Q: The target is desulfoferrodoxin: MTNKLDIFKCNVCGNIVEVVLSGGGELVCCNQPMELVVPKTSVESGEKHIPVLEENGDDKTVRVGSMPHPMEDEHYIQFIEVISKDQKWVKRKYLHPHEQPEMKFKCKCDKKFDAFAHCNLHGLWENKFEGENHNGQ

The starting binder is an antibody Fv: VH: QVQLVQSGAEVKKPGASVKVSCKAFGYTFNNYFIHWVRQAPGQGLEWVGWISFKRGSTNYAQKFQGRVTMTRDTSISTAYMELSRLRSDDTAVYYCARTDNIVGKPLMLEYWGQGTMVTVSS VL: DIQMTQSPSSVSASVGDRVTIACRASQSIFIDLNWYQQRPGKAPQLLIYAASSLYSGVPSRFSGSGSGTDFTLTINSLQPEDFATYYCQQAEISPRTFGGGTKLEIK

Modelled complex:
Amino acid sequence: MTNKLDIFKCNVCGNIVEVVLSGGGELVCCNQPMELVVPKTSVESGEKHIPVLEENGDDKTVRVGSMPHPMEDEHYIQFIEVISKDQKWVKRKYLHPHEQPEMKFKCKCDKKFDAFAHCNLHGLWENKFEGENHNGQ
Amino acid sequence: QVQLVQSGAEVKKPGASVKVSCKAFGYTFNNYFIHWVRQAPGQGLEWVGWISFKRGSTNYAQKFQGRVTMTRDTSISTAYMELSRLRSDDTAVYYCARTDNIVGKPLMLEYWGQGTMVTVSS
Amino acid sequence: DIQMTQSPSSVSASVGDRVTIACRASQSIFIDLNWYQQRPGKAPQLLIYAASSLYSGVPSRFSGSGSGTDFTLTINSLQPEDFATYYCQQAEISPRTFGGGTKLEIK
Repeated sequence: MTNKLDIFKCNVCGNIVEVVLSGGGELVCCNQPMELVVPKTSVESGEKHIPVLEENGDDKTVRVGSMPHPMEDEHYIQFIEVISKDQKWVKRKYLHPHEQPEMKFKCKCDKKFDAFAHCNLHGLWENKFEGENHNGQ
Repeated sequence: QVQLVQSGAEVKKPGASVKVSCKAFGYTFNNYFIHWVRQAPGQGLEWVGWISFKRGSTNYAQKFQGRVTMTRDTSISTAYMELSRLRSDDTAVYYCARTDNIVGKPLMLEYWGQGTMVTVSS
Repeated sequence: DIQMTQSPSSVSASVGDRVTIACRASQSIFIDLNWYQQRPGKAPQLLIYAASSLYSGVPSRFSGSGSGTDFTLTINSLQPEDFATYYCQQAEISPRTFGGGTKLEIK
């Protein structure tokens, strides 16, 4: 069963897919169900993976993380993704070794988005920035 | 199942160069790194550098910059390490080791060659 | 560069003993820490990867723990074949530095 913007992976071939629109079915790859990826939010010593936000007015910079993640051929952030909290827009930046682990964009959104980063070794990580949240504004 | 076989022992004079080979057998996956690690007699392990077997890009420890060159020949599944301007303190066993470049797989020196003794003496 | 400090440099122990070896990184390496065993005259062999994951075929008496900067290798109920030198290695960033090694000798 799928939901909009769920990320799934195949544990055989390594395909990673994102559900653009959910039909509610089961995703299969390499003759087995794909695994729903649950983003990591906080673990001991994981500070290089958790996206952090820097703001200068409407200019937003998402960095991975509070200490820069390595960006080497063997160990790097493959993409950064931001998703609005109402799921009306998605921005994704693919990264390559030796680039900075960051994504810059302009938005009048006052922290109305969540950020995600995918490490080639350690998988998917998220930060649901405080600001306006679903319960308290 | 993956096996790394290295070239034989070398005896060299100071100032010479040595080129060590590391041939991979078994699984034909080509997206991996070959690391070179050396061990002087009675000493610990010292990382020399790596080469991406697929791309040919390299990364060398600063100590070896300017003296080491790593190459590979994809047609015969073989990586090479050449060390120039040899000195007596380069006397060591030189190992190749392989790390697969697979998303989600931890970096580890999973497969090791048998080692190549390089002796530098006058 | 990340320096790896390994202690003790040597240890004498008897068959059946429990041995613990420490490894400390000069800066955080998350869980990107491997352990290798090297028997005399042989190439190193992988024991543990990602701090605590046991490599295929390695006896369960070996275990690893830690994250960040402080890591340990534990050998429960030491066997005759365990007398070897043990190395930790960080896999966070190049250069891929090793600890100085711990020689485990029979008492």

How does it sit?

A: All structures and binding effects here come from computational prediction, not from experiments. Each chain is numbered sequentially; binder residues are marked HC (heavy chain) or LC (light chain), and unmarked ones are the target's.

Both chains meet the acidic loop of Glu72, Asp73 and Glu74, where LC Arg96 forms salt bridges. The third HC binding loop, CDR-H3, lies against Asn120 and Leu121. LC Phe30 rests on a patch including His49, His122 and Trp125, and LC Glu92 pairs with Lys48. This design is the first template, meaning the best so far, on which variants are built.

Q: What does LC Ser94 to Arg do?

A: The serine hydrogen-bonds to Glu72 through both backbone and side chain. The substitution is predicted to weaken binding. Arginine forms salt bridges with Asp73 and Glu74, but HC His35 loses its bond to Glu74, and HC Phe33 and HC Trp50 leave Asp73. Its bulk probably disturbs the loop's fit despite the complementary charge.

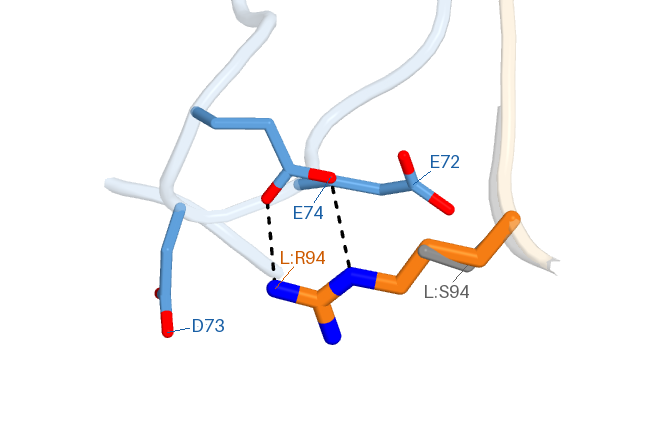
LC Ser94 to Arg, with the old side chain gray, the new one orange, and target Glu72, Asp73 and Glu74 blue. Dashes in these pictures mark polar contacts in a single prediction; the text goes by what most predictions agree on, which may be fewer bonds.

Q: And HC Val103 to Asn?

A: This CDR-H3 valine leans on Asn120. The modelled interface improves, and the variant becomes the template. Asparagine hydrogen-bonds to Gln78 and the Gly14 backbone while nestling against Gly14 and Ile16. Its amide seems to satisfy polar partners that valine cannot, outweighing lost LC hydrogen bonds to Lys48 and Glu72.

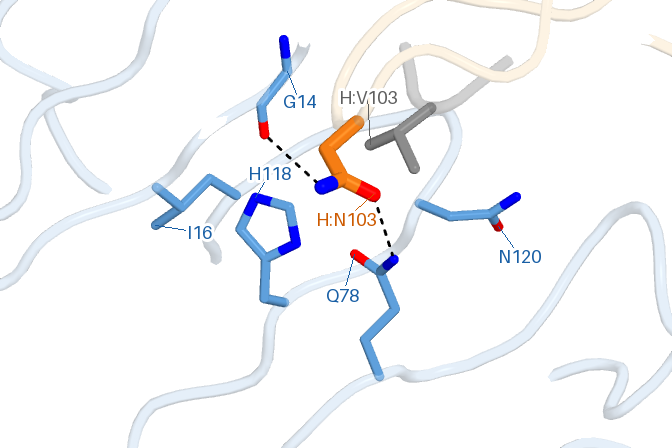
HC Val103 to Asn, near target Gly14, Ile16, Gln78 and Asn120.

Q: What about HC His35 to Arg together with HC Pro106 to Val?

A: The histidine hydrogen-bonds to Glu74, and the proline grazes Leu121. The pair is predicted to be harmful and is dropped. Arginine makes a salt bridge to Glu74 and valine contacts Asn120 and Leu121, yet HC Asn103 loses Gly14 and Ile16. Removing a rigid proline may reshape CDR-H3, though this variant cannot separate the two substitutions.

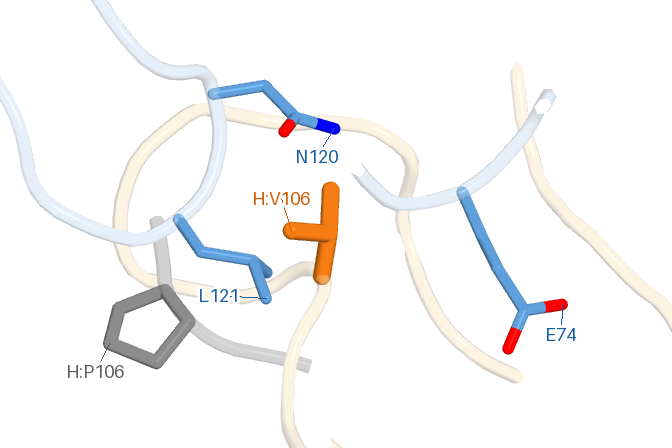
HC Pro106 to Val near target Asn120 and Leu121, with the old binder overlaid on the new pose.

Q: How does HC Phe33 to Asn fare?

A: This CDR-H1 ring lies against Asp73 and Glu74. The variant is expected to be a stronger binder and becomes the template. Asparagine hydrogen-bonds to Glu74, suggesting that a small donor suits these carboxylates better than a nonpolar ring.

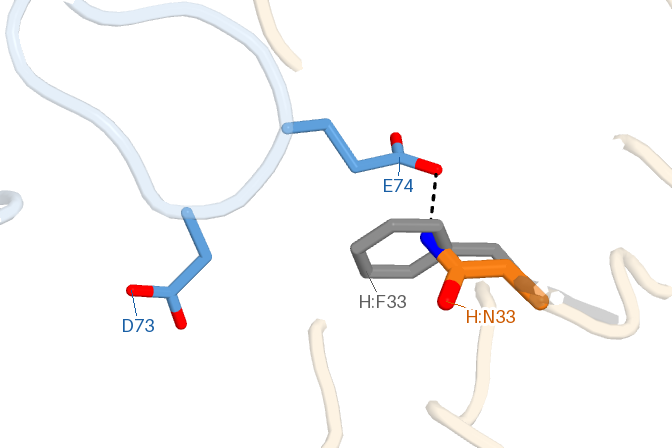
HC Phe33 to Asn, beside target Asp73 and Glu74.

Q: What happens with LC Ser28 to Tyr?

A: The serine, in CDR-L1, only brushes Glu47 and Lys48. The change is predicted to be harmless but brings no gain, so the template stays. Tyrosine rests on Lys48, a contact perhaps too peripheral to matter.

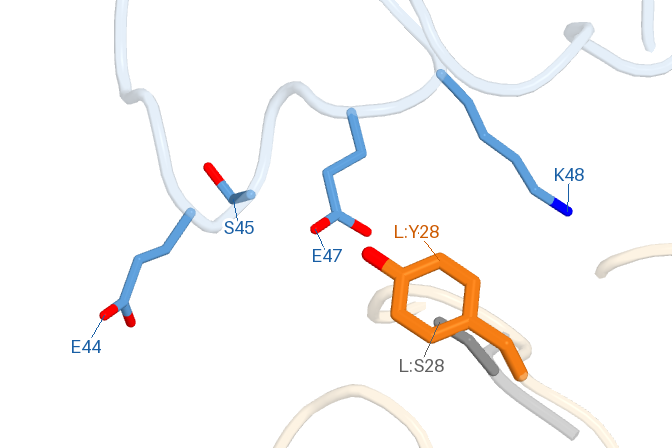
LC Ser28 to Tyr, near target Glu47 and Lys48.

Q: And HC Pro106 to Met?

A: The proline has just its light touch on Leu121. The modelled interface deteriorates, so proline stays. Methionine reaches Glu74, but HC Trp50 loses a hydrogen bond there and HC Asn103 leaves Gly14. Both variants lacking this proline disturb HC Asn103, which suggests that it shapes the loop.

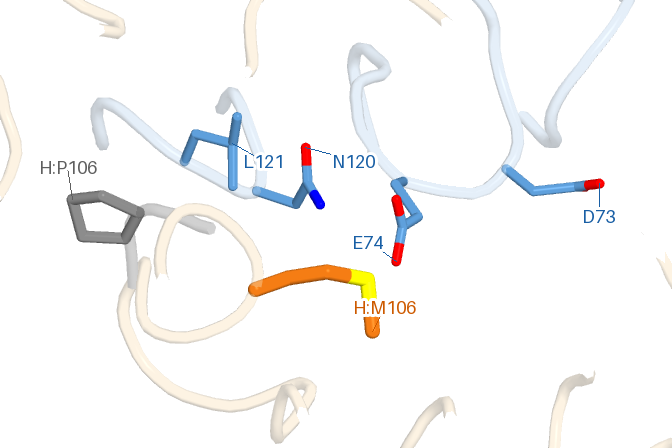
HC Pro106 to Met near target Glu74 and Leu121, with the old binder overlaid on the new pose.

Q: What of HC Ile102 to Leu?

A: The isoleucine skims Cys10 through Gly14, plus Asn120. Leucine is predicted to weaken binding and is not kept. It settles against Cys13, while neighbouring HC Asn103 loses its packing with Gly14. Moving the side chain's branch point may nudge the loop out of place.

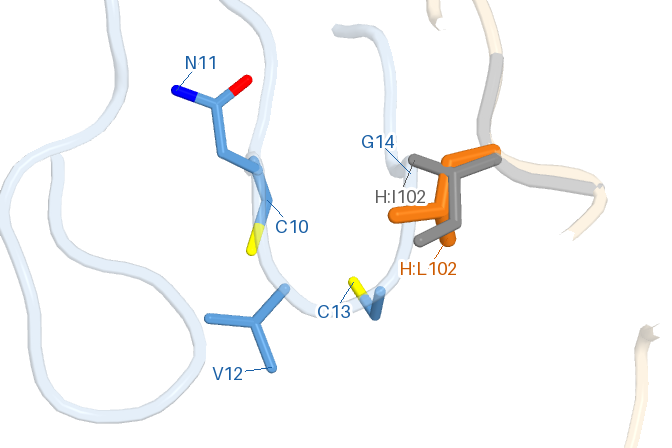
HC Ile102 to Leu, along target Cys10 through Gly14.

Q: How about HC Thr99 to Arg with LC Ile93 to Leu?

A: The threonine hardly reaches Glu74, while the isoleucine sits on Pro70 and Glu72. Together the substitutions are predicted to be helpful, and both enter the template. Leucine keeps the same partners, and arginine only grazes Glu74, Asn120 and Leu121. Positive charge near the acidic loop might help, but the contacts neither explain the gain nor show which change supplies it.

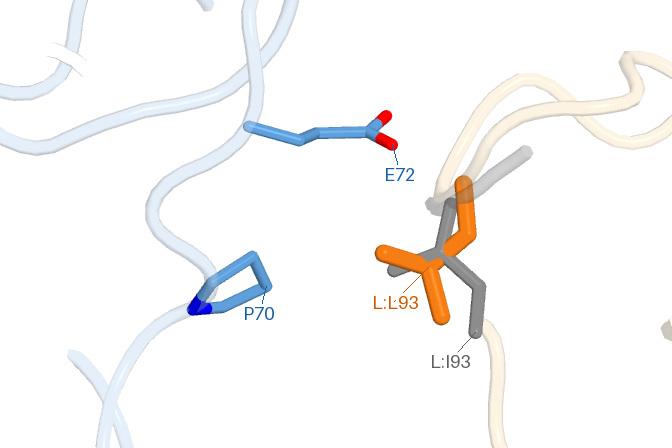
LC Ile93 to Leu, beside target Pro70 and Glu72.

Q: What does HC Trp50 to Tyr do?

A: This CDR-H2 tryptophan covers Asp73 and Glu74 and hydrogen-bonds to the latter. Predicted binding is about the same, and the template stands. Tyrosine retains only the packing against Glu74, so an aromatic ring there may be enough.

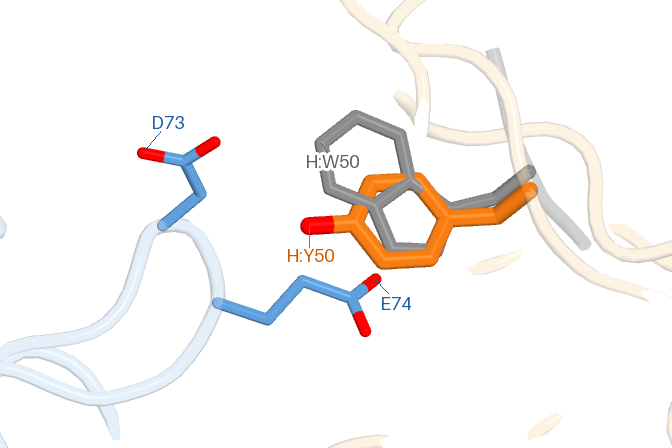
HC Trp50 to Tyr, beside target Asp73 and Glu74.

Q: And HC Gly104 to Ser?

A: The glycine shares a backbone-to-backbone hydrogen bond with Asn120. The modelled interface neither improves nor deteriorates, so glycine stays. Serine preserves that bond and adds one to His118, while HC Phe29 loses contact with Cys13. The gain and loss may cancel.

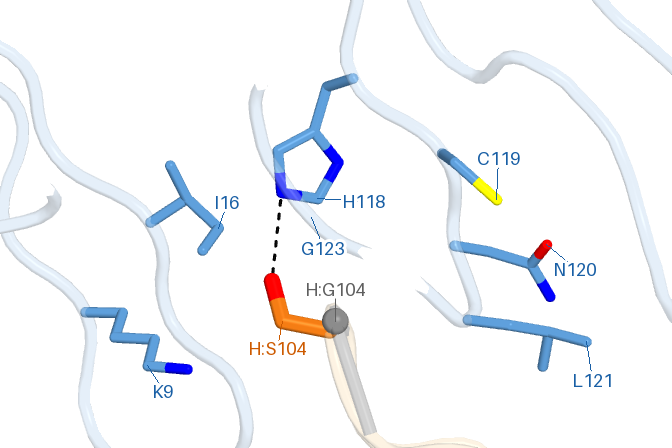
HC Gly104 to Ser, near target His118 and Asn120.

Q: What if HC Asn103 to Gly accompanies HC Gly104 to Ser?

A: In the template, the asparagine engages Gly14, Ile16 and Gln78, and the glycine bonds to Asn120. This variant is expected to be a much weaker binder and is set aside. HC Gly103 makes only glancing contacts, and HC Ser104 bonds to Lys9 instead of Asn120. Since the serine alone is tolerated, losing asparagine is the likely cause, removing an anchor and perhaps loosening the loop.

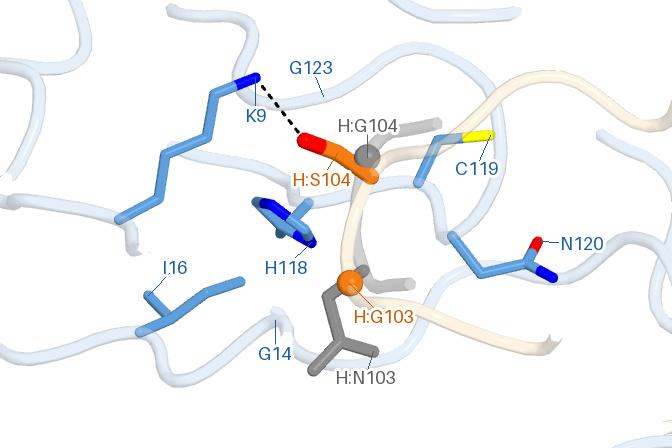
HC Asn103 to Gly and HC Gly104 to Ser, near target Lys9, Gly14, Ile16 and Asn120.

Q: How does LC Ser94 to Tyr fare?

A: The serine now holds Glu72 through its backbone alone. The modelled interface deteriorates sharply, so serine remains. Tyrosine lies against Glu72 and Glu74 and hydrogen-bonds to Glu74, but the backbone bond disappears and LC Leu93 comes off Pro70 and Glu72. As with arginine, a large side chain appears to crowd this part of CDR-L3.

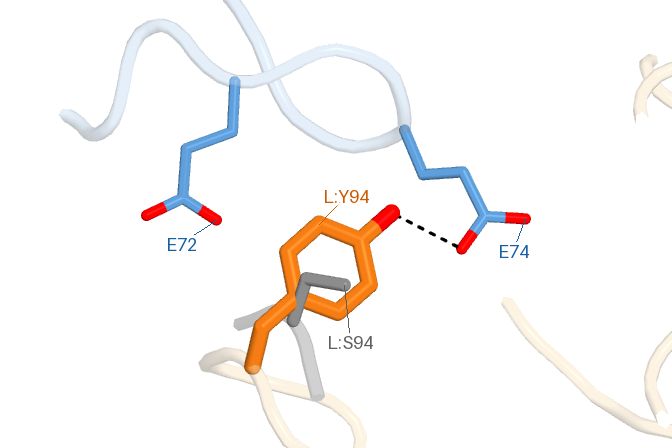
LC Ser94 to Tyr, beside target Glu72 and Glu74.

Q: What about HC Tyr27 to Trp with HC His35 to Arg?

A: The tyrosine scarcely meets Val12, and the histidine bonds to Glu74. The pair is predicted to be harmless, without earning a place in the template. Tryptophan finds no lasting contact, and arginine forms a salt bridge with Glu74. Arginine thus seems tolerable, pointing to HC Pro106 to Val as the trouble in the earlier pairing.

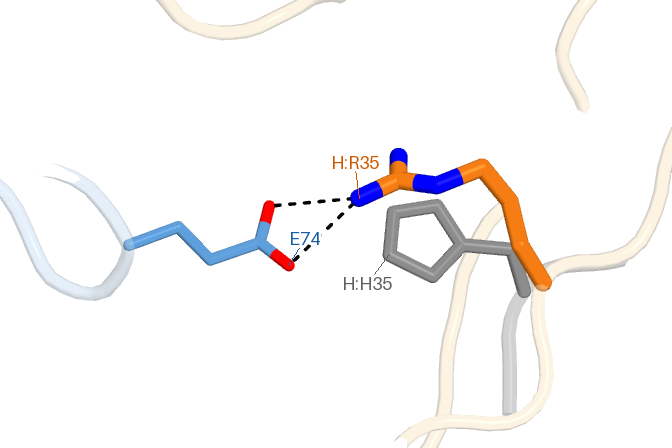
HC His35 to Arg, beside target Glu74.

Q: And LC Arg96 to Asn?

A: The arginine forms salt bridges with Glu72 and Glu74. The variant is expected to bind about equally well, leaving the template unchanged. Asparagine only brushes Glu74, but HC Arg99 now pairs with that glutamate, plausibly compensating.

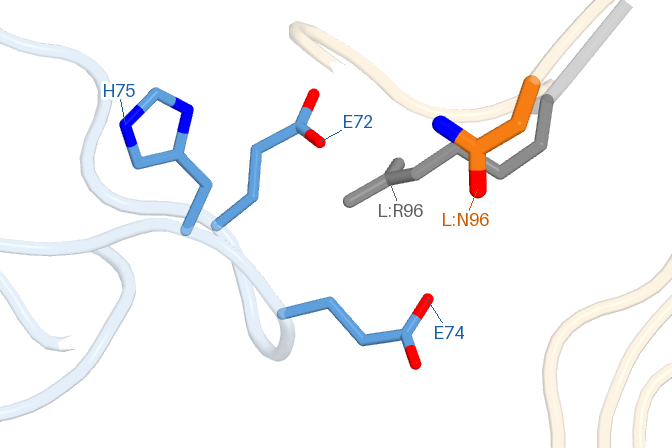
LC Arg96 to Asn, near target Glu72, Glu74 and His75.

Q: What happens with LC Phe30 to Trp?

A: The phenylalanine rests against Ser45, His49, His122 and Trp125. The modelled interface holds level, and phenylalanine stays. Tryptophan keeps these partners except Ser45, so the ring-rich patch apparently accepts either aromatic side chain.

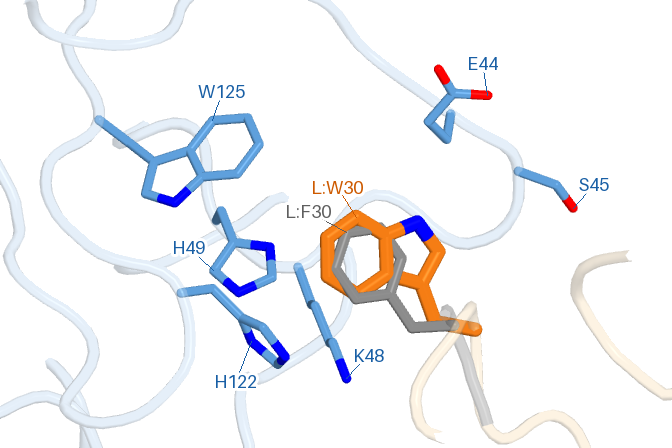
LC Phe30 to Trp, among target Ser45, His49, His122 and Trp125.

Q: And LC Glu92 to Asp?

A: The glutamate has a salt bridge to Lys48 and a backbone hydrogen bond to His75. Shortening it is predicted neither to strengthen nor to weaken binding, so the template stands. Aspartate loses the bridge but keeps the backbone bond and adds a side-chain bond to His75, possibly an even trade.

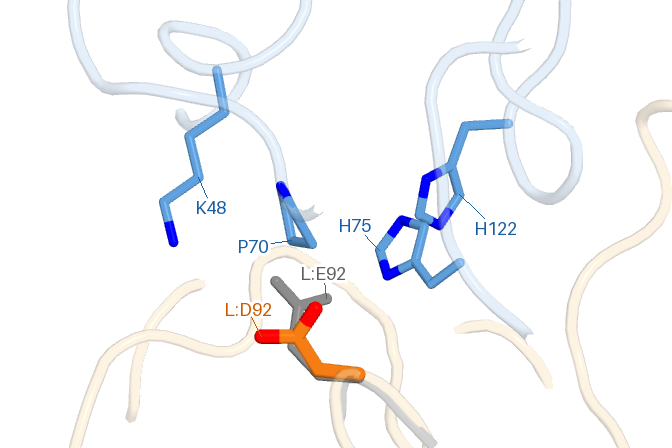
LC Glu92 to Asp, near target Lys48 and His75.

Q: Which design is best overall?

A: It carries HC Phe33 to Asn, HC Thr99 to Arg, HC Val103 to Asn and LC Ile93 to Leu. It is expected to be a far stronger binder than the start, and its interface is modelled with confidence.

Its sequence is: VH: QVQLVQSGAEVKKPGASVKVSCKAFGYTFNNYNIHWVRQAPGQGLEWVGWISFKRGSTNYAQKFQGRVTMTRDTSISTAYMELSRLRSDDTAVYYCARRDNINGKPLMLEYWGQGTMVTVSS VL: DIQMTQSPSSVSASVGDRVTIACRASQSIFIDLNWYQQRPGKAPQLLIYAASSLYSGVPSRFSGSGSGTDFTLTINSLQPEDFATYYCQQAELSPRTFGGGTKLEIK

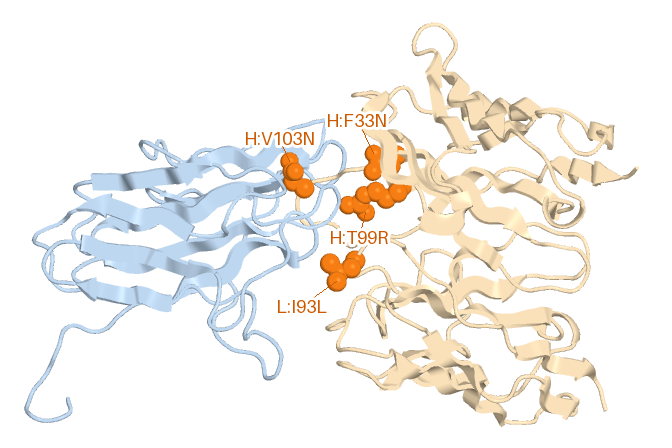
The whole final complex, with the target pale blue, the binder pale orange and the substituted side chains as orange spheres.

Q: What does this target want from a binder?

A: The predictions favor hydrogen-bond donors and positive charge around Glu74: HC Asn33, HC His35 and an arginine within reach, whether LC Arg96 or HC Arg99. In CDR-H3 they favor the amide of HC Asn103 against Gly14 and Gln78, with backbone bonds from HC Gly104 and HC Lys105 to Asn120. Packing comes from aromatic rings at LC Phe30 and HC Trp50, both of which tolerate a different ring, and from LC Leu93 on Pro70 and HC Leu107 on Leu121. Either acidic residue serves at LC position 92.

They disfavor bulk in place of LC Ser94, replacing HC Pro106, swapping HC Ile102 for leucine and stripping the side chain from HC Asn103. In these models, a new contact tends not to pay when it dislodges CDR-H3 or the residues around the acidic loop.